# A minibinder on the strand edge of a DUF600 family protein

Let us start with the surface the binder covered. The target was a DUF600 family protein, and the site ran along an exposed beta strand, spreading onto the loops and helices on either side. One flank offered a phenylalanine among aliphatic and acidic residues. The other offered a loop of glutamates and prolines, followed by a helix bearing lysines.

Here is the target sequence: MHEKQEINFCLEQIFRITKALAPENNWSSIYIEGYIVGSITEVKSWYVLQNTETRIEFETFDLDYINEDTKNNNIGNFIEKLRELTYHPNKGAWYTISIEYTQNNKPLTAYNYSDIPAFEEPLPLAIYKKDLKLFPRPTEAIPSWLV

And here is the starting minibinder, 66 residues long: HETFPLKLEFDPYRGLKIVKILSSEGKVLTLEFPEDVENIYDAIEEKLLASPDPLAKVIYEQIFLD

Predicted complex (target, then binder):
């Protein structure tokens, strides 16, 4: 019961942050991809303007401004919490979350447990091994590229 | 455990990759590397270990230590 409410709260906070940072108000969709391994997160965000189908990337993490709201507006914290809430001992913790927000519908989420997450730069194997200590999974659930 | 945003930027005028890391204390550490750096995370680790900045120690522990 409480986990479903906490999941919804995290998704709502991610939406609040990304909506406030979107460069235009006339978007039909906001897309988020979050990559997380160990203590490292990366977030990519796009919006789609009404009457178009082109995704336009925008910044959702403004490190040039540190203020009293920086911690409350850190998308990575909510992605980490989502990962903890959705951890399953038979699958582990996913490396990639995909979220689609619209103005009128519940967000659509997808988790990727097995594909290499699309970090801007490849992560060292040691960070993946650290992550497997934090979020254990059975040997058969470990992706082959982590051998 | 907490995760911390790490952002990679490219400065074409200076030919640099810029790494910005938000610490658990809410401060940002900025590191600069040549644009042709081969293994950015190994380079980040080396710079953090060599830095006299107390923030670098915090970030090293966050990213690289169990």
């Amino acid at each position: 019961m409480h986990e479903k409410q906490e999941i919804n709260f995290c998704l709502e906070q991610i939406f609040r942050i990304t909506k406030a940072l979107a460069p235009e108000n006339n978007w039909s969709s906001i897309y988020i991809e979050g990559y997380i391994v160990g203590s490292i997160t990366e977030v990519k965000s796009w919006y789609v303007l009404q009457n178009t189908e082109t995704r336009i990337e925008f910044e959702t993490f403004d490190l040039d401004y540190i203020n009293e709201d920086t911690k409350n507006n850190n998308i990575g914290n909510f992605i980490e919490k989502l990962r903890e809430l959705t951890y399953h001992p038979n699958k582990g913790a996913w490396y990639t979350i995909s979220i689609e927000y619209t103005q009128n519908n519940k967000p659509l989420t997808a988790y990727n447990y097995s594909d290499i997450p699309a970090f801007e730069e490849p992560l060292p194997l040691a960070i993946y091994k650290k992550d497997l200590k934090l979020f254990p999974r059975p040997t058969e659930a470990i992706p082959s590229w982590l051998v | 455990h907490e995760t911390f945003p790490l952002k990679l930027e490219f400065d074409p005028y200076r030919g640099l990759k810029i790494v910005k890391i938000l610490s658990s204390e809410g401060k940002v550490l900025t590191l600069e590397f040549p644009e042709d750096v081969e293994n950015i995370y190994d380079a980040i680790e080396e710079k953090l270990l060599a830095s006299p900045d107390p923030l670098a120690k915090v970030i090293y522990e966050q990213i690289f230590l169990d």

Every structure and every effect on binding here came from computation, not from experiment. A script made each mutant from the best design so far, which I will call the incumbent, so a mutation always refers to the binder.

## The two ends of the binder

We begin with H1F + I63N. Binder H1, at the tip of the opening loop, only grazed target E80, E84 and L134, while binder I63, in the second helix, rested against target I40. With both mutations in place, binding was expected to fall far below that of the starting design, which remained the incumbent.

The mutant could not be placed on the target with confidence, so there were no new contacts to inspect. Putting a polar asparagine against a hydrophobic isoleucine was a plausible cause, but this pair could not separate that from the change at position 1.

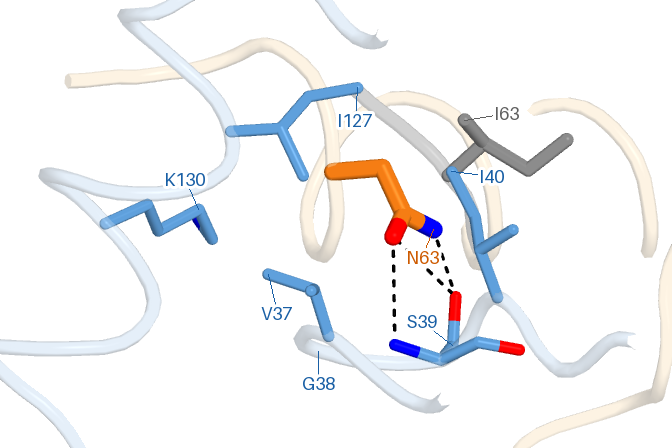
The I63N site, with the old side chain in gray, the new one in orange, and target residues including S39, I40, I127 and K130 in blue. Here and below, any dashes link polar atoms that lie close in one sampled model; some don't hold up in repeat predictions, and the text doesn't count them.

Next door came Q62N. Binder Q62 made hydrogen bonds involving the backbone with target S39 and K130. Predicted binding improved greatly, and Q62N became the incumbent.

The asparagine kept the same partners, and the gains appeared at the other end of the chain. Binder E2 acquired a backbone hydrogen bond to target S39, binder T3 a hydrogen bond to target E80, and binder F4 a backbone pairing with target T41. Shortening the amide side chain by one methylene may have let the binder's opening residues settle closer to the target strand.

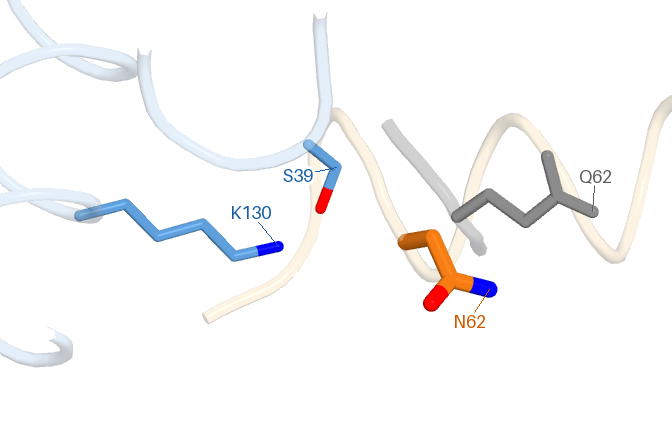
Q62N beside target S39 and K130.

H1N + F4T changed those opening residues. Binder H1 brushed target G38, S39, E80 and L134, and binder F4, in the first strand, paired its backbone with target S39 and T41. This mutant's modelled binding was weaker than the incumbent's, and it was set aside.

Binder N1 still brushed target E80 and L134, and the threonine at position 4 preserved the pairing. Binder E2 lost its bond to target S39, although binder T3 gained contacts with target T41 and E80, and binder I63 with target K130. Such mixed changes gave no clear explanation, and neither mutation could be blamed alone.

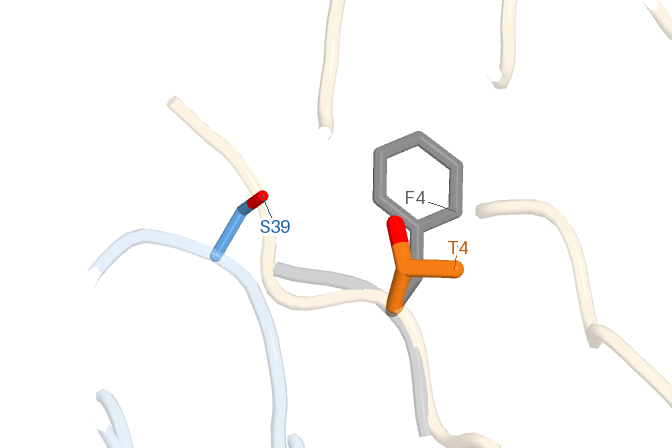
F4T beside target S39.

## The first strand and the acidic loop

Further along the first strand came L8W. Binder L8 lay against target E120 and E121. The mutation was predicted to benefit binding, and it joined Q62N in the incumbent.

The tryptophan stayed against both glutamates and added a hydrogen bond to target E42. An indole probably suited this acidic patch because it offers both a broad face for the glutamates' methylene groups and an NH donor, which a leucine side chain lacks.

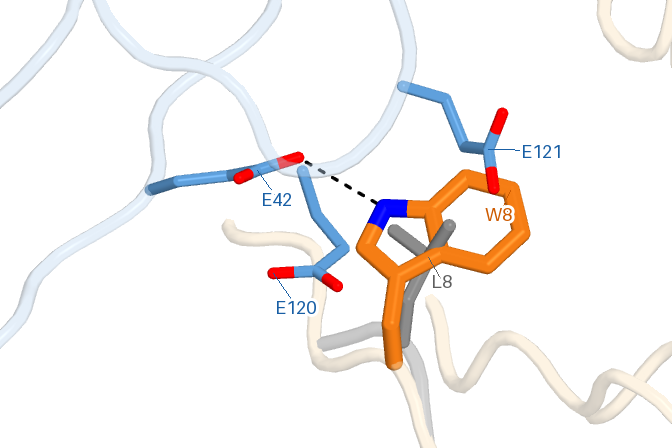
L8W with target E42, E120 and E121.

Now consider F4Q + K20M. Binder F4 was paired with target S39 and T41, and binder K20, in the second strand, leaned on target F61. The computed outcome was a loss of binding, so the incumbent stayed.

Both new residues kept those contacts. Binder V28 reached target F61 and binder I63 gained a backbone bond to target K130, but the bond from binder E2 to target S39 disappeared again. Both mutants lacking the phenylalanine had now fared worse, hinting that its ring helped position the start of the chain, though each carried a second mutation.

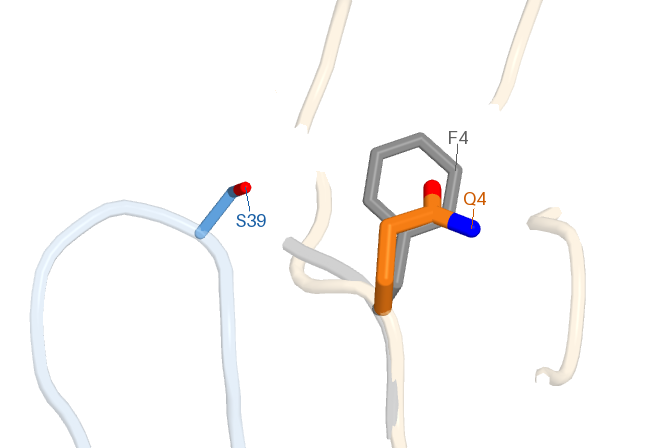
F4Q beside target S39.

I40K concerned the binder's own I40, which sat in the first helix against target E121. With lysine there, binding was expected to stay about level, and the mutation was not kept.

The lysine lay against the same glutamate, and binder K17 gained a salt bridge to target E120. Extra positive charge near this loop apparently bought little, perhaps because water competes well for exposed charges.

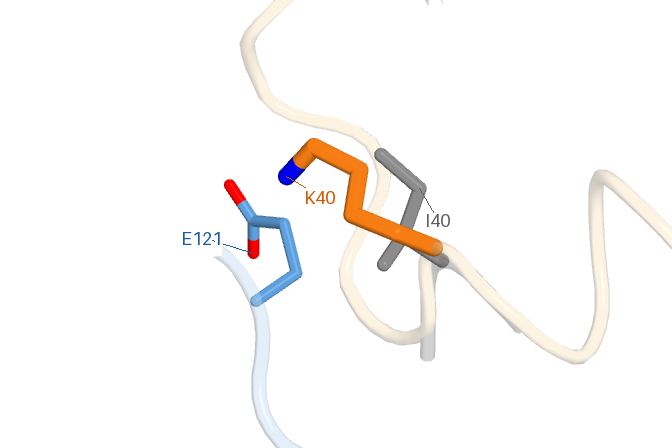
Binder mutation I40K beside target E121.

## The tail and the flanks of the site

D66Y altered the binder's last residue, which formed a salt bridge with target K133. Predicted binding held, and the incumbent was unchanged.

The tyrosine gave up the bridge and only skimmed target K130, while binder L6 picked up contact with target E42. Either the terminal ion pair was worth little, or small adjustments elsewhere made up for it.

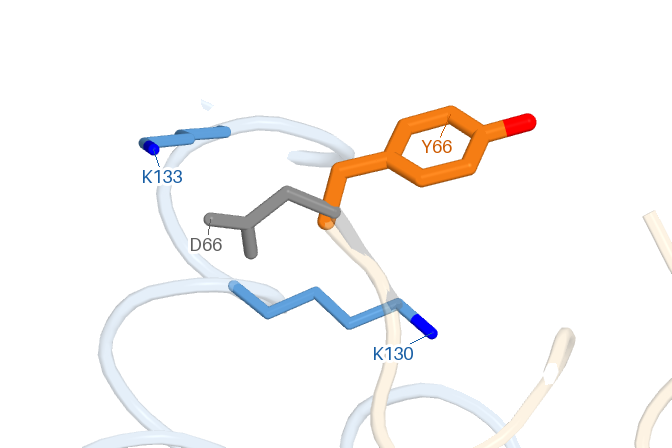
D66Y with target K130 and K133.

D11A removed a charge from the first strand, at a position with no lasting target contact. The mutant's computed binding was on par with the incumbent's, and it was not carried forward. Alanine made no lasting contact either, as one would expect outside the interface.

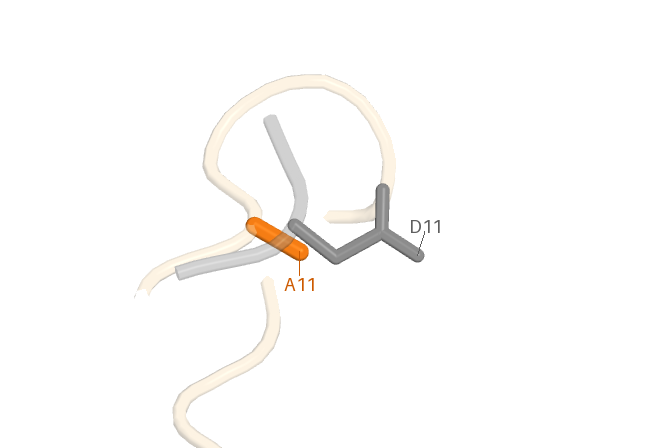
D11A, with no target residue near enough to be drawn.

K17L + Y41M changed two residues facing the acidic loop. Binder K17, in the second strand, lay along target E121 and formed a salt bridge with it. Binder Y41, in the first helix, nestled among target I40, E121, P122, L123 and P124. The pair was predicted to be severely detrimental to binding and was dropped.

The leucine had no persistent partner, and the methionine reached only target L123 and P124. Aromatic rings stack well on prolines, and a slim, flexible methionine probably could not span strand and loop as tyrosine had. The salt bridge vanished too, however, so this mutant alone could not apportion the damage.

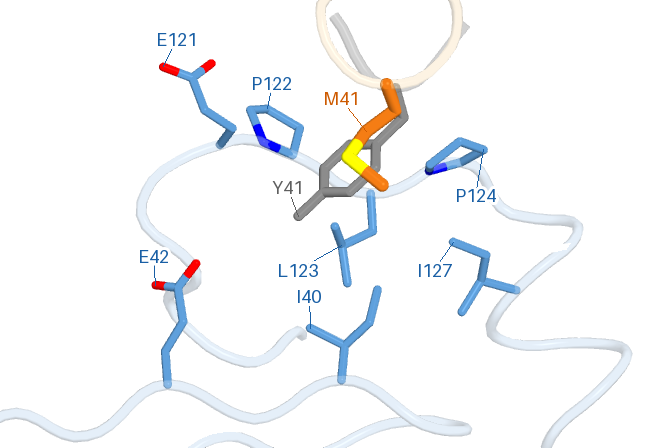
Y41M among target residues including I40, E121, P122, L123 and P124.

On the opposite flank came K7Y. Binder K7, in the first strand, touched target E59 and F61, forming a salt bridge with the glutamate. The outcome was no real change in predicted binding, and lysine stayed.

The tyrosine retained only target F61, while binder L6 gained contact with target E42 and binder V28 with target F61. Added packing may have offset the lost ion pair.

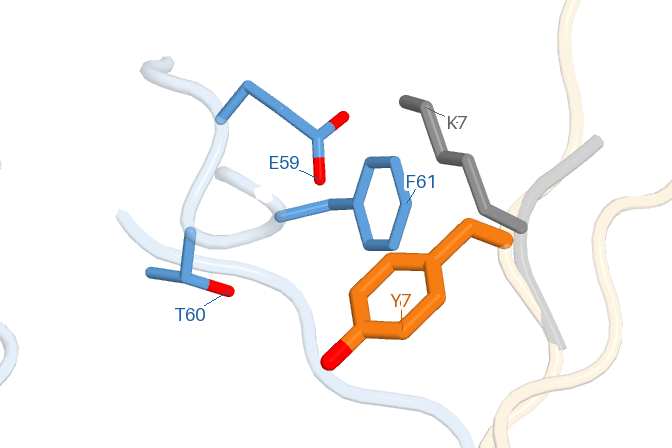
K7Y with target E59, T60 and F61.

## Around the target's exposed strand

I63K returned to the second helix, where binder I63 rested on target I40. Once lysine took that place, binding was expected to decrease sharply, and the incumbent stood.

The lysine scarcely reached target S39, and other contacts gave way: binder Y41 lost target P122, binder L65 its backbone bond to target K130, and binder D66 its bridge to target K133. This single mutation suggested that position 63 needed a hydrophobic side chain to seat the end of the helix, a reading that also fitted the earlier mutant with asparagine there.

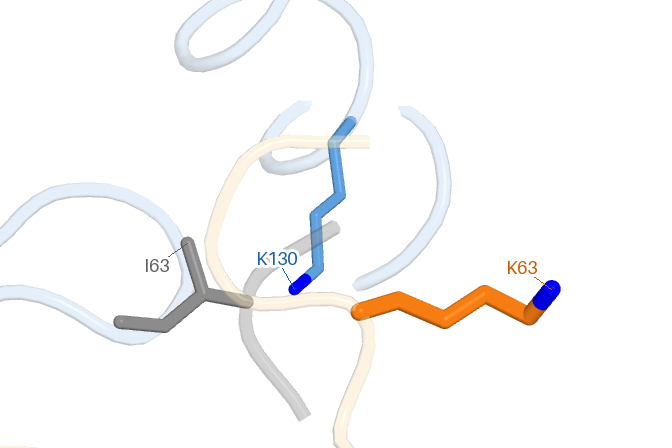
I63K near target K130, with the old binder laid onto the new pose.

P5L + F10R made two changes in the first strand. Binder P5 touched target F61, and binder F10 had no regular partner on the target. Modelled binding improved, and both mutations entered the incumbent alongside L8W and Q62N.

The leucine contacted target T41, E42 and V43 as well as F61, while the arginine stayed clear of the interface. Binder L22 now met target N74, and binder S23 and S24 made backbone hydrogen bonds to target N74 and N77, respectively. Leucine reaches further than proline and fits a beta strand more comfortably, so the contacts pointed toward position 5, but neither mutation was tried alone.

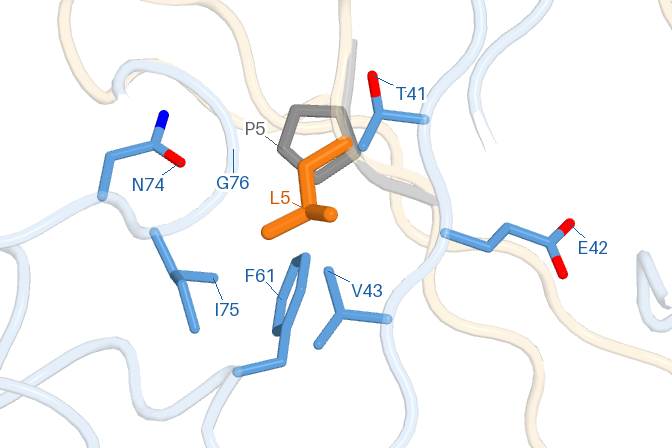
P5L among target residues including T41, E42, V43, F61 and N74.

Then came L6V + L65F. Binder L6 lay against target I40 and paired its backbone with target T41. Binder L65, in the tail, made a backbone hydrogen bond to target K130. This mutant's predicted binding was far weaker than the incumbent's, and it was discarded.

The valine kept its contacts, but the phenylalanine merely grazed target K130. Binder W8 lost its hydrogen bond to target E42, binder K17 its packing against target E121, and binder Y41 its contact with target I40. The scattered losses suggested that a change in side-chain shape, at either position or both, had shifted how the binder sat.

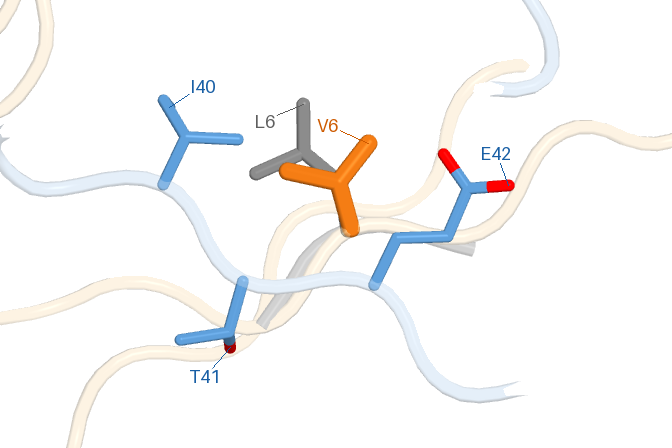
L6V with target I40, T41 and E42.

## The polar rim

K7R revisited the binder lysine that lay against target E59 and F61 and paired its charge with the former. The mutation was computed to be neutral for binding and was not adopted. Arginine reproduced both the packing and the salt bridge. Lysine, tyrosine and arginine all reached target F61, which may have been all this position required.

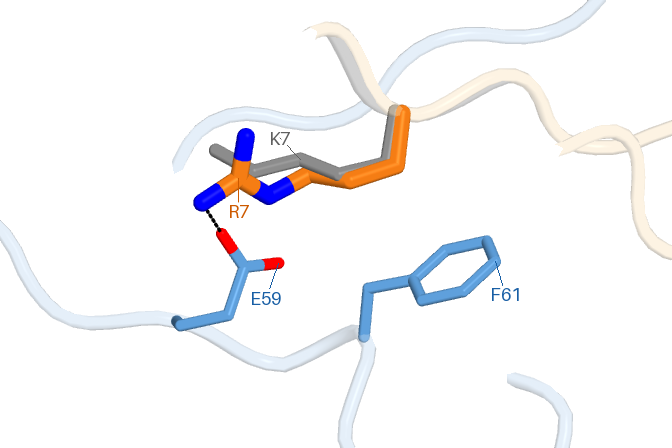
K7R with target E59 and F61.

S23H sat in the second strand, where binder S23 made a backbone hydrogen bond to target N74. The result was essentially no change in modelled binding, so serine remained. Histidine kept the bond, which presumably did not depend on the binder's side chain.

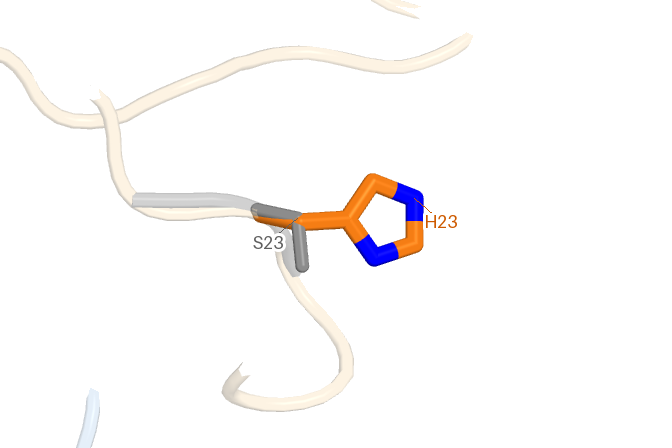
S23H, with no target residue close enough to appear.

K17L then appeared by itself, replacing the binder lysine that touched target E121 and formed a salt bridge with it. Binding was expected to stay level with the incumbent, which was retained.

The leucine made only glancing contact with that glutamate, so the bridge seemed dispensable. That made Y41M the likelier cause of the large predicted loss with K17L + Y41M, although the incumbent had changed in between.

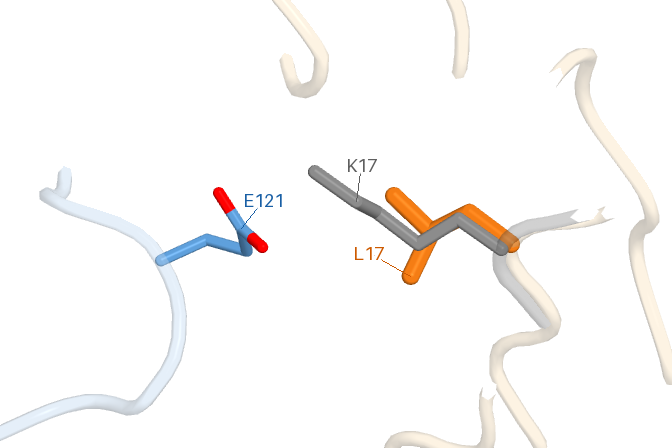
K17L beside target E121.

T3R changed the opening loop, where binder T3 lay against target S39 and E80. Predicted binding held steady, and threonine stayed.

The arginine kept target E80 and formed a salt bridge with target E84, but left target S39, while binder L22 lost touch with target I66 and N74. The gain and the losses may simply have cancelled.

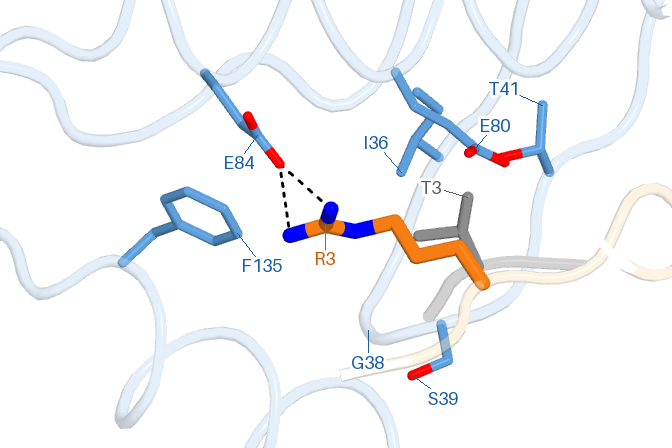
T3R among target residues including S39, E80 and E84.

## The interface as a whole

The best design of the series carried P5L + L8W + F10R + Q62N. It ranked far above the start in predicted binding, and its interface was modelled with confidence.

Here is its sequence: HETFLLKWERDPYRGLKIVKILSSEGKVLTLEFPEDVENIYDAIEEKLLASPDPLAKVIYENIFLD

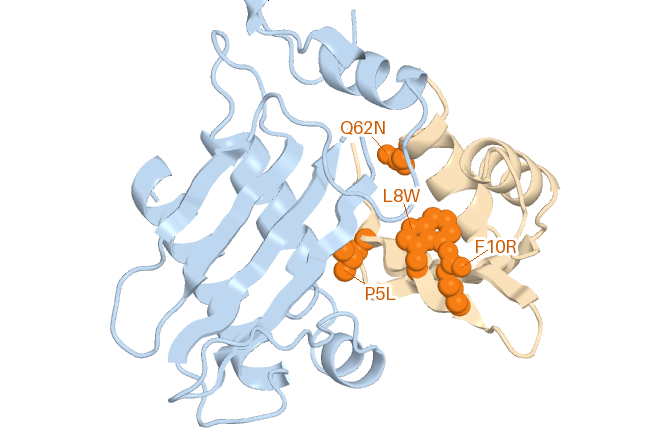
The whole final complex, with the target in pale blue, the binder in pale orange, and side chains that differ from the start as orange spheres.

So what did this target want from a binder? The predictions favored a strand that paired with target S39 and T41 through the backbone of binder positions 4 and 6, with hydrophobic side chains around it. Isoleucine at binder position 63 covered target I40, and tyrosine at binder position 41 linked that same residue to the proline-rich loop. They also favored the shorter amide, asparagine, at binder position 62, and a large ring able to donate a hydrogen bond, tryptophan, at position 8. Leucine at binder position 5, between the target strand and target F61, was favored in company with arginine at position 10.

The predictions argued against lysine, and probably other polar residues, at binder position 63. Less directly, since the evidence came from paired mutations, they argued against giving up the aromatic rings at binder positions 4 and 41 or reshaping the leucines at 6 and 65. Binder positions 3, 7, 11, 17, 23, 40 and 66 tolerated the substitutions tried singly, even when salt bridges came or went. On this surface, the predictions favored close packing and well-placed hydrogen bonds around the strand over extra charge pairs at the rim.